Fitting an antibody to a bacterial MbtH-like protein

A site that mixes greasy side chains with charged and polar ones poses a double problem: a binder must cover the nonpolar surface without leaving buried polar groups unpartnered. Here the site spans helices, strands and loops of a bacterial MbtH-like domain-containing protein, and the binder is an antibody Fv. Every structure and binding effect described is computed, not measured.

Target: MSFDRDDTNFRVLVNHEEQYSLWPDYKSVPGGWRDTGVSGNRAHCLQHIESVWVDMRPRSLREFMQQQAANAPRQ

Starting antibody: VH: QVQLVQSGAEVKKPGASVKVSCKAFGYISLNDMIHWVRQAPGQGLEWVGWILLHIGMTKYAQKFQGRVTMTRDTSISTAYMELSRLRSDDTAVYYCARWWYDDDGSLSMVWGQGTMVTVSS VL: DIQMTQSPSSVSASVGDRVTIACRASQDIYNYLNWYQQRPGKAPQLLIYAASRLQSGVPSRFSGSGSGTDFTLTINSLQPEDFATYYCQQLKSYPYTFGGGTKLEIK

Computed backbone of the complex, before any changes:
Amino acid sequence: MSFDRDDTNFRVLVNHEEQYSLWPDYKSVPGGWRDTGVSGNRAHCLQHIESVWVDMRPRSLREFMQQQAANAPRQ
Amino acid sequence: QVQLVQSGAEVKKPGASVKVSCKAFGYISLNDMIHWVRQAPGQGLEWVGWILLHIGMTKYAQKFQGRVTMTRDTSISTAYMELSRLRSDDTAVYYCARWWYDDDGSLSMVWGQGTMVTVSS
Amino acid sequence: DIQMTQSPSSVSASVGDRVTIACRASQDIYNYLNWYQQRPGKAPQLLIYAASRLQSGVPSRFSGSGSGTDFTLTINSLQPEDFATYYCQQLKSYPYTFGGGTKLEIK
């Protein structure tokens, strides 16, 4: 709801699969998500997410794909 | 159950803009992604871009950069794709597809029914 | 852009046959590849992601293999409902390009 408001401070959240999202700083963090410690206006938080979330696949899928690569000829 | 419903067919003249909507029903997570893919009549699939439904971050295929804008309204769980300066070769069915990962990292995907956009003089 | 080349462009086969469809990438995409099925008049549906992982609910007669630049979709014991067009898509680099499609016709 308030994710489009300019006057809202957000927290950058991360889940156990290393995926990122935003959350209003006045709301409790939803289950399954952790506060990264990065906060600010929407533009600041989105810029941070873009810089750190370069591989958007979940961690468990990335680990599966890395194991498959280690068991195959070098790519 | 997750379901995507798209807006109805559009007929446009060259130079106009079109805005297609894609409403998501069912549970929406904080990291759901909506991809937009188009298909010209009798042709293959072409990726247009994606939007993260919750946070509104986008990525566009370079071919559409400057002509496409993807937005969303989180209050009604709806994604939008607007394509401007339409040409006849923009005639296609435009699909939205919701991508999300389950707790075990499995990919799930649901597609909208498609929206025919016809660009003709 | 990464070019995705599918072969053959069409194939005709009988129920019960084994069919293979090839997809070649113009550069190394590791295993960042999806396969889709599209029945006439319908939206595409995901079959396989990460080159070899079946999406939930996809029959086990479908399988995917390959890594790097050469990939294969295999359908064992072809069924009448498998009449469709099949697309590969790379997800290594933007834009996420599709192959040209392979139309499977059932006799």

Antibody residues are labelled heavy or light and numbered sequentially along each chain. Each step modifies the running best, initially the starting antibody, and is compared with it.

1. Heavy Ile55→Leu / heavy Tyr101→Trp / light Asn31→Gly is predicted to boost binding and becomes the running best. Heavy Leu55 keeps the isoleucine's contacts with target Ser21, Leu22, Arg42 and Leu46 and also reaches Ile49, perhaps because branching farther from the backbone suits this nonpolar patch. Heavy Trp101 covers target Pro58 and Leu61, as tyrosine does. Light Gly31 largely releases target Met65, and heavy Met33 leaves target Met56. Light Tyr32 gains target Leu61 but loses its hydrogen bond to target Arg57. No single substitution can take the credit.

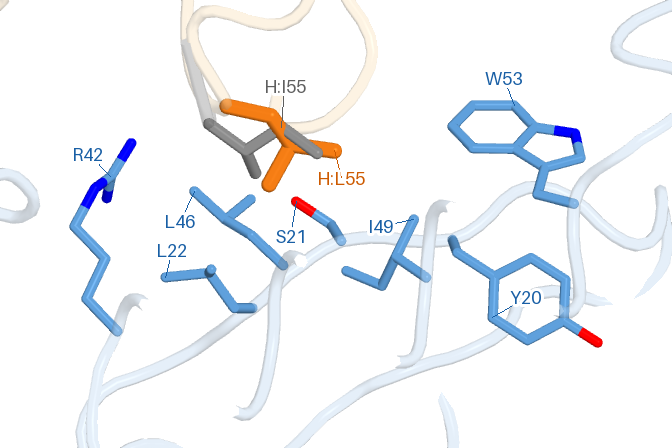
Heavy Ile55→Leu near target Leu22, Leu46 and Ile49, with the old side chain gray, the new one orange and target residues blue. Dashes in these pictures mark polar contacts in a single prediction; some don't hold up in repeat predictions, and the text doesn't count them.

2. Heavy Trp101→Ile / light Ala50→Tyr ranks worse and is dropped. The smaller heavy Ile101 keeps target Pro58 but exchanges Leu61 for Glu17, a poor partner for a hydrocarbon. Light position 50 shifts from target Phe64 to Leu61 and Met65. Either the lost tryptophan surface or the added tyrosine bulk could be responsible.

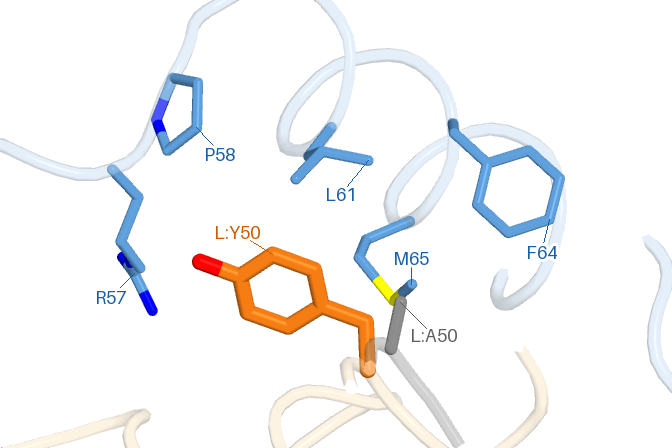
Light Ala50→Tyr beside target Leu61, Phe64 and Met65.

3. Light Tyr32→Phe / light Tyr94→Asn underperforms in silico. Phenylalanine lies against the same target residues as tyrosine, Arg57, Leu61 and Met65, while light Asn94 gives up a glancing contact with target Met56. These small differences do not clearly explain the decline.

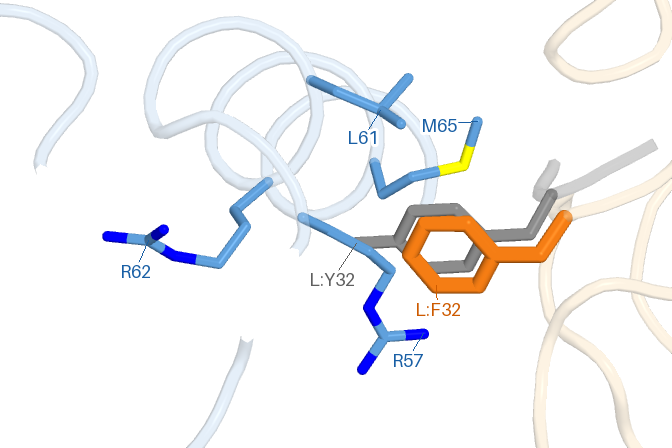
Light Tyr32→Phe beside target Arg57, Leu61 and Met65.

4. Heavy Leu30→Lys / heavy Trp101→Met / light Tyr32→His scores far below the running best. No reliable model of the complex emerges, so the new contacts are unknown. Heavy Leu30 ordinarily nestles against target Ser21, Trp23 and Trp33, where a charge is plausibly unwelcome, but the aromatic replacements may also matter.

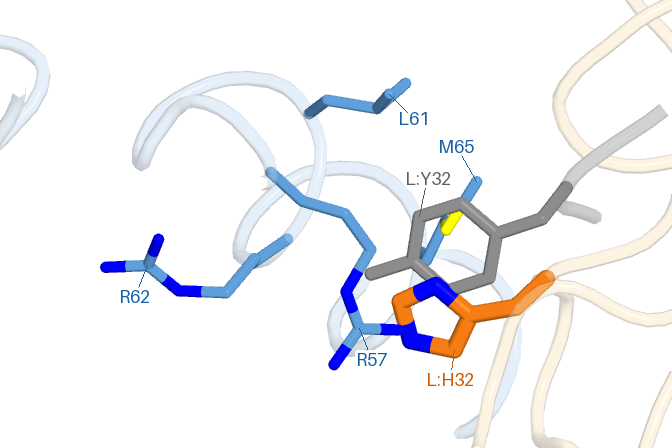
Light Tyr32→His with target Arg57, Leu61 and Met65.

5. Heavy Leu52→Ile ranks about the same and is not retained. The isomer holds target Trp53 but releases Met56. Heavy His54 gains a backbone hydrogen bond to target Arg42 and leaves target Phe3, while heavy Arg72 loses its salt bridge to target Asp4. Gains and losses may cancel.

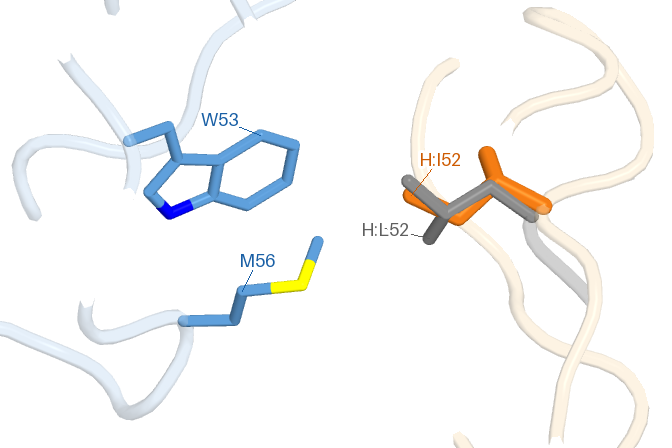
Heavy Leu52→Ile beside target Trp53 and Met56.

6. With heavy Met57→His / light Tyr32→Leu, the antibody is predicted to bind far more weakly. Methionine rests against target Glu50, whereas histidine only grazes it, and neighboring heavy Leu55 loses target Leu46. Light Leu32 keeps target Leu61 and Met65 but loses Arg57. An aromatic face can associate favorably with arginine in a way that leucine cannot, which may explain part of the cost.

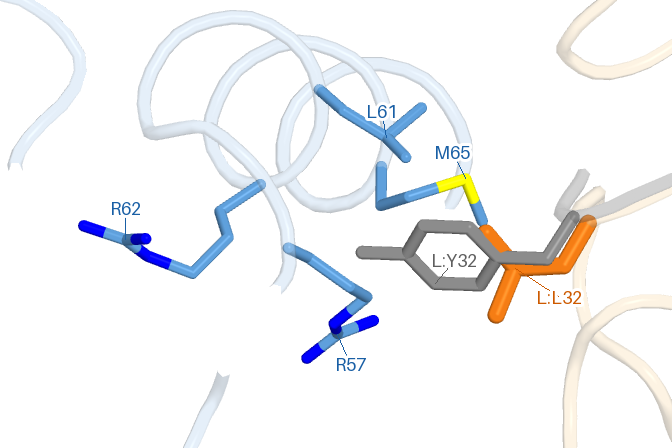
Light Tyr32→Leu near target Arg57, Leu61 and Met65.

7. Heavy Trp100→Arg outperforms the running best in silico and is carried forward. Neither side chain makes a lasting target contact. Elsewhere, light Tyr30 gains target Met65 and Ala69, heavy Leu52 loses target Met56, and light Arg53 loses target Phe64. The benefit belongs to this substitution but appears indirect, and the contacts do not establish its cause.

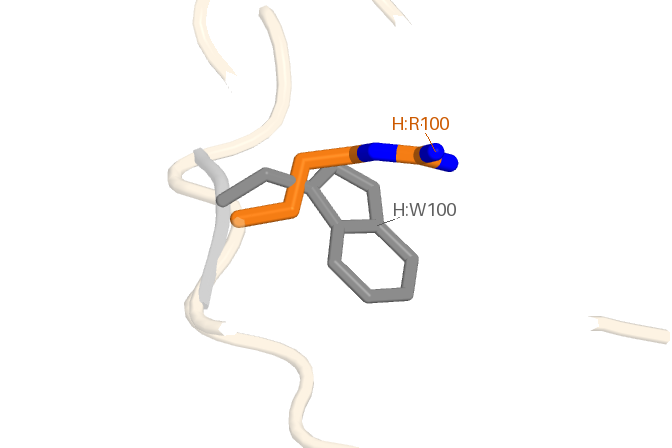
Heavy Trp100→Arg, with no target residue near enough to draw.

8. Heavy Ser29→Phe leaves predicted binding essentially unchanged, so serine stays. Neither residue steadily engages the target, and the added ring apparently finds nothing there to cover.

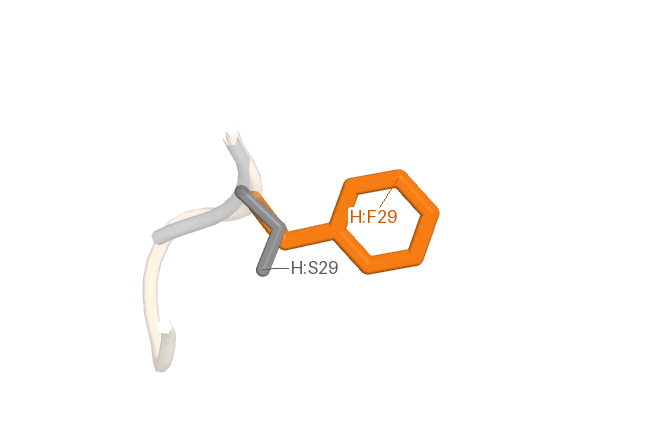
Heavy Ser29→Phe, with no target residue within drawing range.

9. Light Tyr32→Glu / light Ala50→Leu / light Tyr94→Val is predicted to diminish binding greatly. Light Glu32 forms a salt bridge with target Arg57 and retains Leu61 and Met65. Light Leu50 settles against target Leu61, while light Val94 loses the faint contact with target Met56. Meanwhile, heavy Trp101 loses target Leu61, heavy Met57 loses target Ile49, and light Leu91 loses its backbone hydrogen bond to target Arg57. A new charge pair seemingly cannot offset these disturbances.

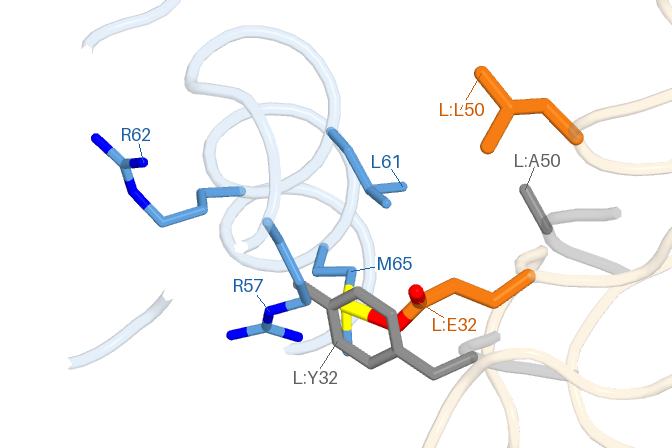
Light Tyr32→Glu / light Ala50→Leu beside target Arg57, Leu61 and Met65.

10. Heavy Asn31→Gly / heavy Leu55→Thr / light Tyr32→His ranks far worse. The complex cannot be modelled with confidence, so only the old contacts offer clues. Glycine removes the amide that hydrogen-bonds to target Gln19, threonine offers less hydrocarbon to target Leu22, Leu46 and Ile49, and histidine presents a smaller, more polar ring to target Arg57. Any of these could contribute.

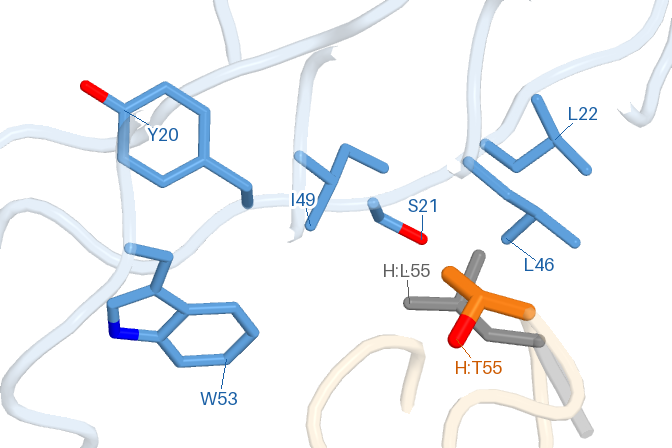
Heavy Leu55→Thr with target Leu22, Leu46 and Ile49.

11. Light Tyr32→Thr alone scores below the running best. Threonine keeps target Met65 but falls short of Arg57 and Leu61. Light Tyr30 also loses target Met65 and Ala69, and light Leu91 loses its backbone hydrogen bond to target Arg57. This isolated change suggests that the tyrosine both spans the patch and helps position its neighbors.

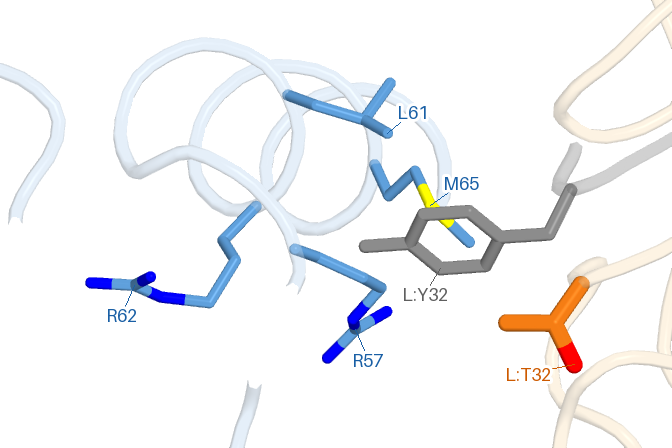
Light Tyr32→Thr near target Arg57, Leu61 and Met65.

12. Heavy Asp104→Asn scores about level with the running best and is set aside. Acid and amide alike only brush target Glu17 and Ser60, so the charge seems unimportant. Light Arg53 gains target Phe64 as light Tyr30 loses target Met65 and Ala69.

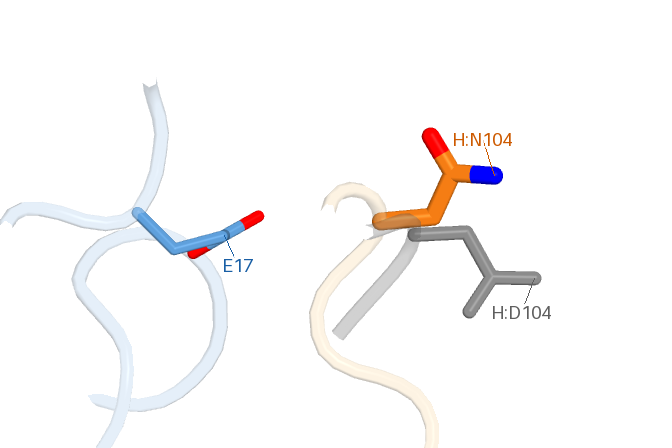
Heavy Asp104→Asn near target Glu17.

13. With heavy Leu52→Ile / light Lys92→Gln, the antibody is predicted to bind more tightly, and both substitutions are kept. Light Gln92 preserves the backbone hydrogen bond to target Arg57 and adds a side-chain one, since an amide can accept a hydrogen bond from arginine where charged lysine cannot. Heavy Ile52 still meets target Trp53, and heavy His54 again gains its backbone bond to target Arg42. Packing is lost between heavy Asn31 and target Gln19, and between light Tyr30 and target Met65. Because the isoleucine alone is neutral in step 5, glutamine is the likelier cause, although that comparison involves an earlier design.

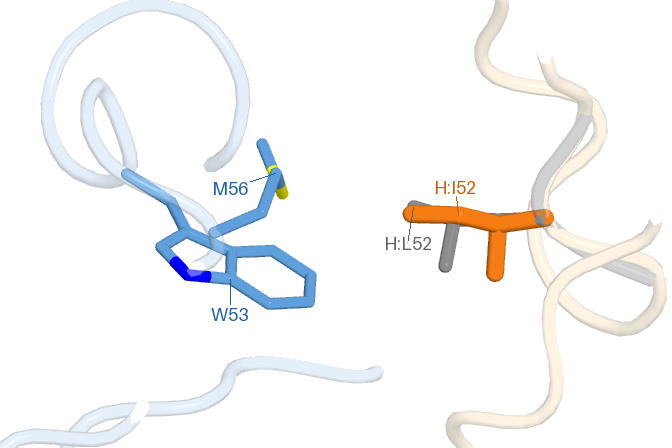
Heavy Leu52→Ile with target Trp53 and Met56.

14. Heavy Trp101→Thr / heavy Gly105→Gln / light Arg53→Leu underperforms in silico. Heavy Gln105 and light Leu53 firm up marginal contacts with target Ser60 and Phe64, respectively, but heavy Thr101 holds target Pro58 without Leu61. Backbone hydrogen bonds also disappear from heavy His54, heavy Asp103 and light Leu91 to target Arg42, His16 and Arg57, respectively, and from heavy position 101 to target Gln19. As in step 2, removing the tryptophan is a plausible but unproven cause.

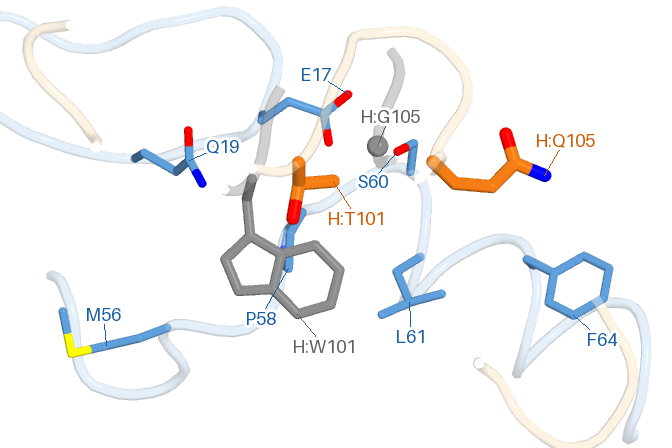
Heavy Trp101→Thr / heavy Gly105→Gln near target Gln19, Pro58, Ser60 and Leu61.

15. Heavy Leu30→Thr / light Tyr32→Arg / light Leu91→His ranks far worse. Heavy Thr30 loses target Ser21 and Trp23 and scarcely reaches Trp33. Light Arg32 forms a salt bridge with target Asp55, but abandons target Leu61 and Met65 and brings positive charge close to target Arg57. Light His91 rests against that target arginine, yet the backbone hydrogen bonds to it from light positions 91 and 92 vanish. Repulsion, lost packing and lost hydrogen bonds may all contribute.

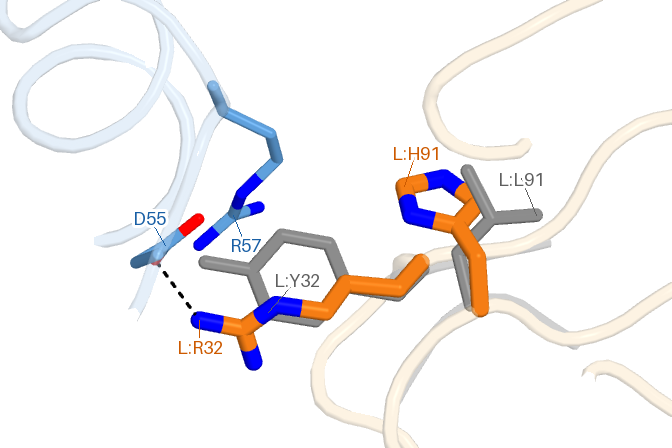
Light Tyr32→Arg / light Leu91→His near target Asp55 and Arg57, with the old antibody overlaid on the new pose.

The overall best design comes from step 13 and ranks far better than the start. It carries heavy Leu52→Ile / heavy Ile55→Leu / heavy Trp100→Arg / heavy Tyr101→Trp / light Asn31→Gly / light Lys92→Gln, and its interface is modelled with confidence.

Final antibody: VH: QVQLVQSGAEVKKPGASVKVSCKAFGYISLNDMIHWVRQAPGQGLEWVGWIILHLGMTKYAQKFQGRVTMTRDTSISTAYMELSRLRSDDTAVYYCARWRWDDDGSLSMVWGQGTMVTVSS VL: DIQMTQSPSSVSASVGDRVTIACRASQDIYGYLNWYQQRPGKAPQLLIYAASRLQSGVPSRFSGSGSGTDFTLTINSLQPEDFATYYCQQLQSYPYTFGGGTKLEIK

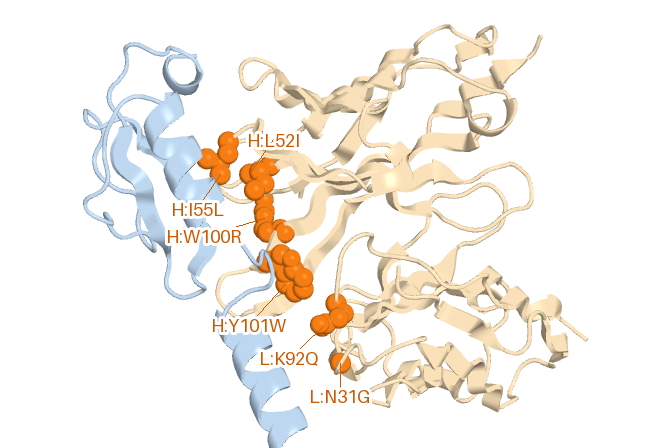
The final complex, with the target pale blue, the antibody pale orange and side chains that differ from the start as orange spheres.

The predictions favor broad nonpolar contacts bordered by hydrogen bonds. Around target Arg57, they favor tyrosine at light 32, which also covers target Leu61 and Met65, a neutral hydrogen-bond acceptor at light 92, and intact backbone bonds from light 91 and 92. Arginine is favored over tryptophan at heavy 100, for reasons the contacts leave open.

With less certainty, because the evidence comes from combined substitutions, they favor a large aromatic at heavy 101 over target Pro58 and Leu61, leucine at heavy 30 against target Trp23 and Trp33, and an amide at heavy 31 for target Gln19. The same holds for leucine at heavy 55 and methionine at heavy 57 around target Ile49.

They disfavor designs that shrink these nonpolar anchors or make them polar, and designs that trade light Tyr32 for a charged residue, even when a salt bridge forms.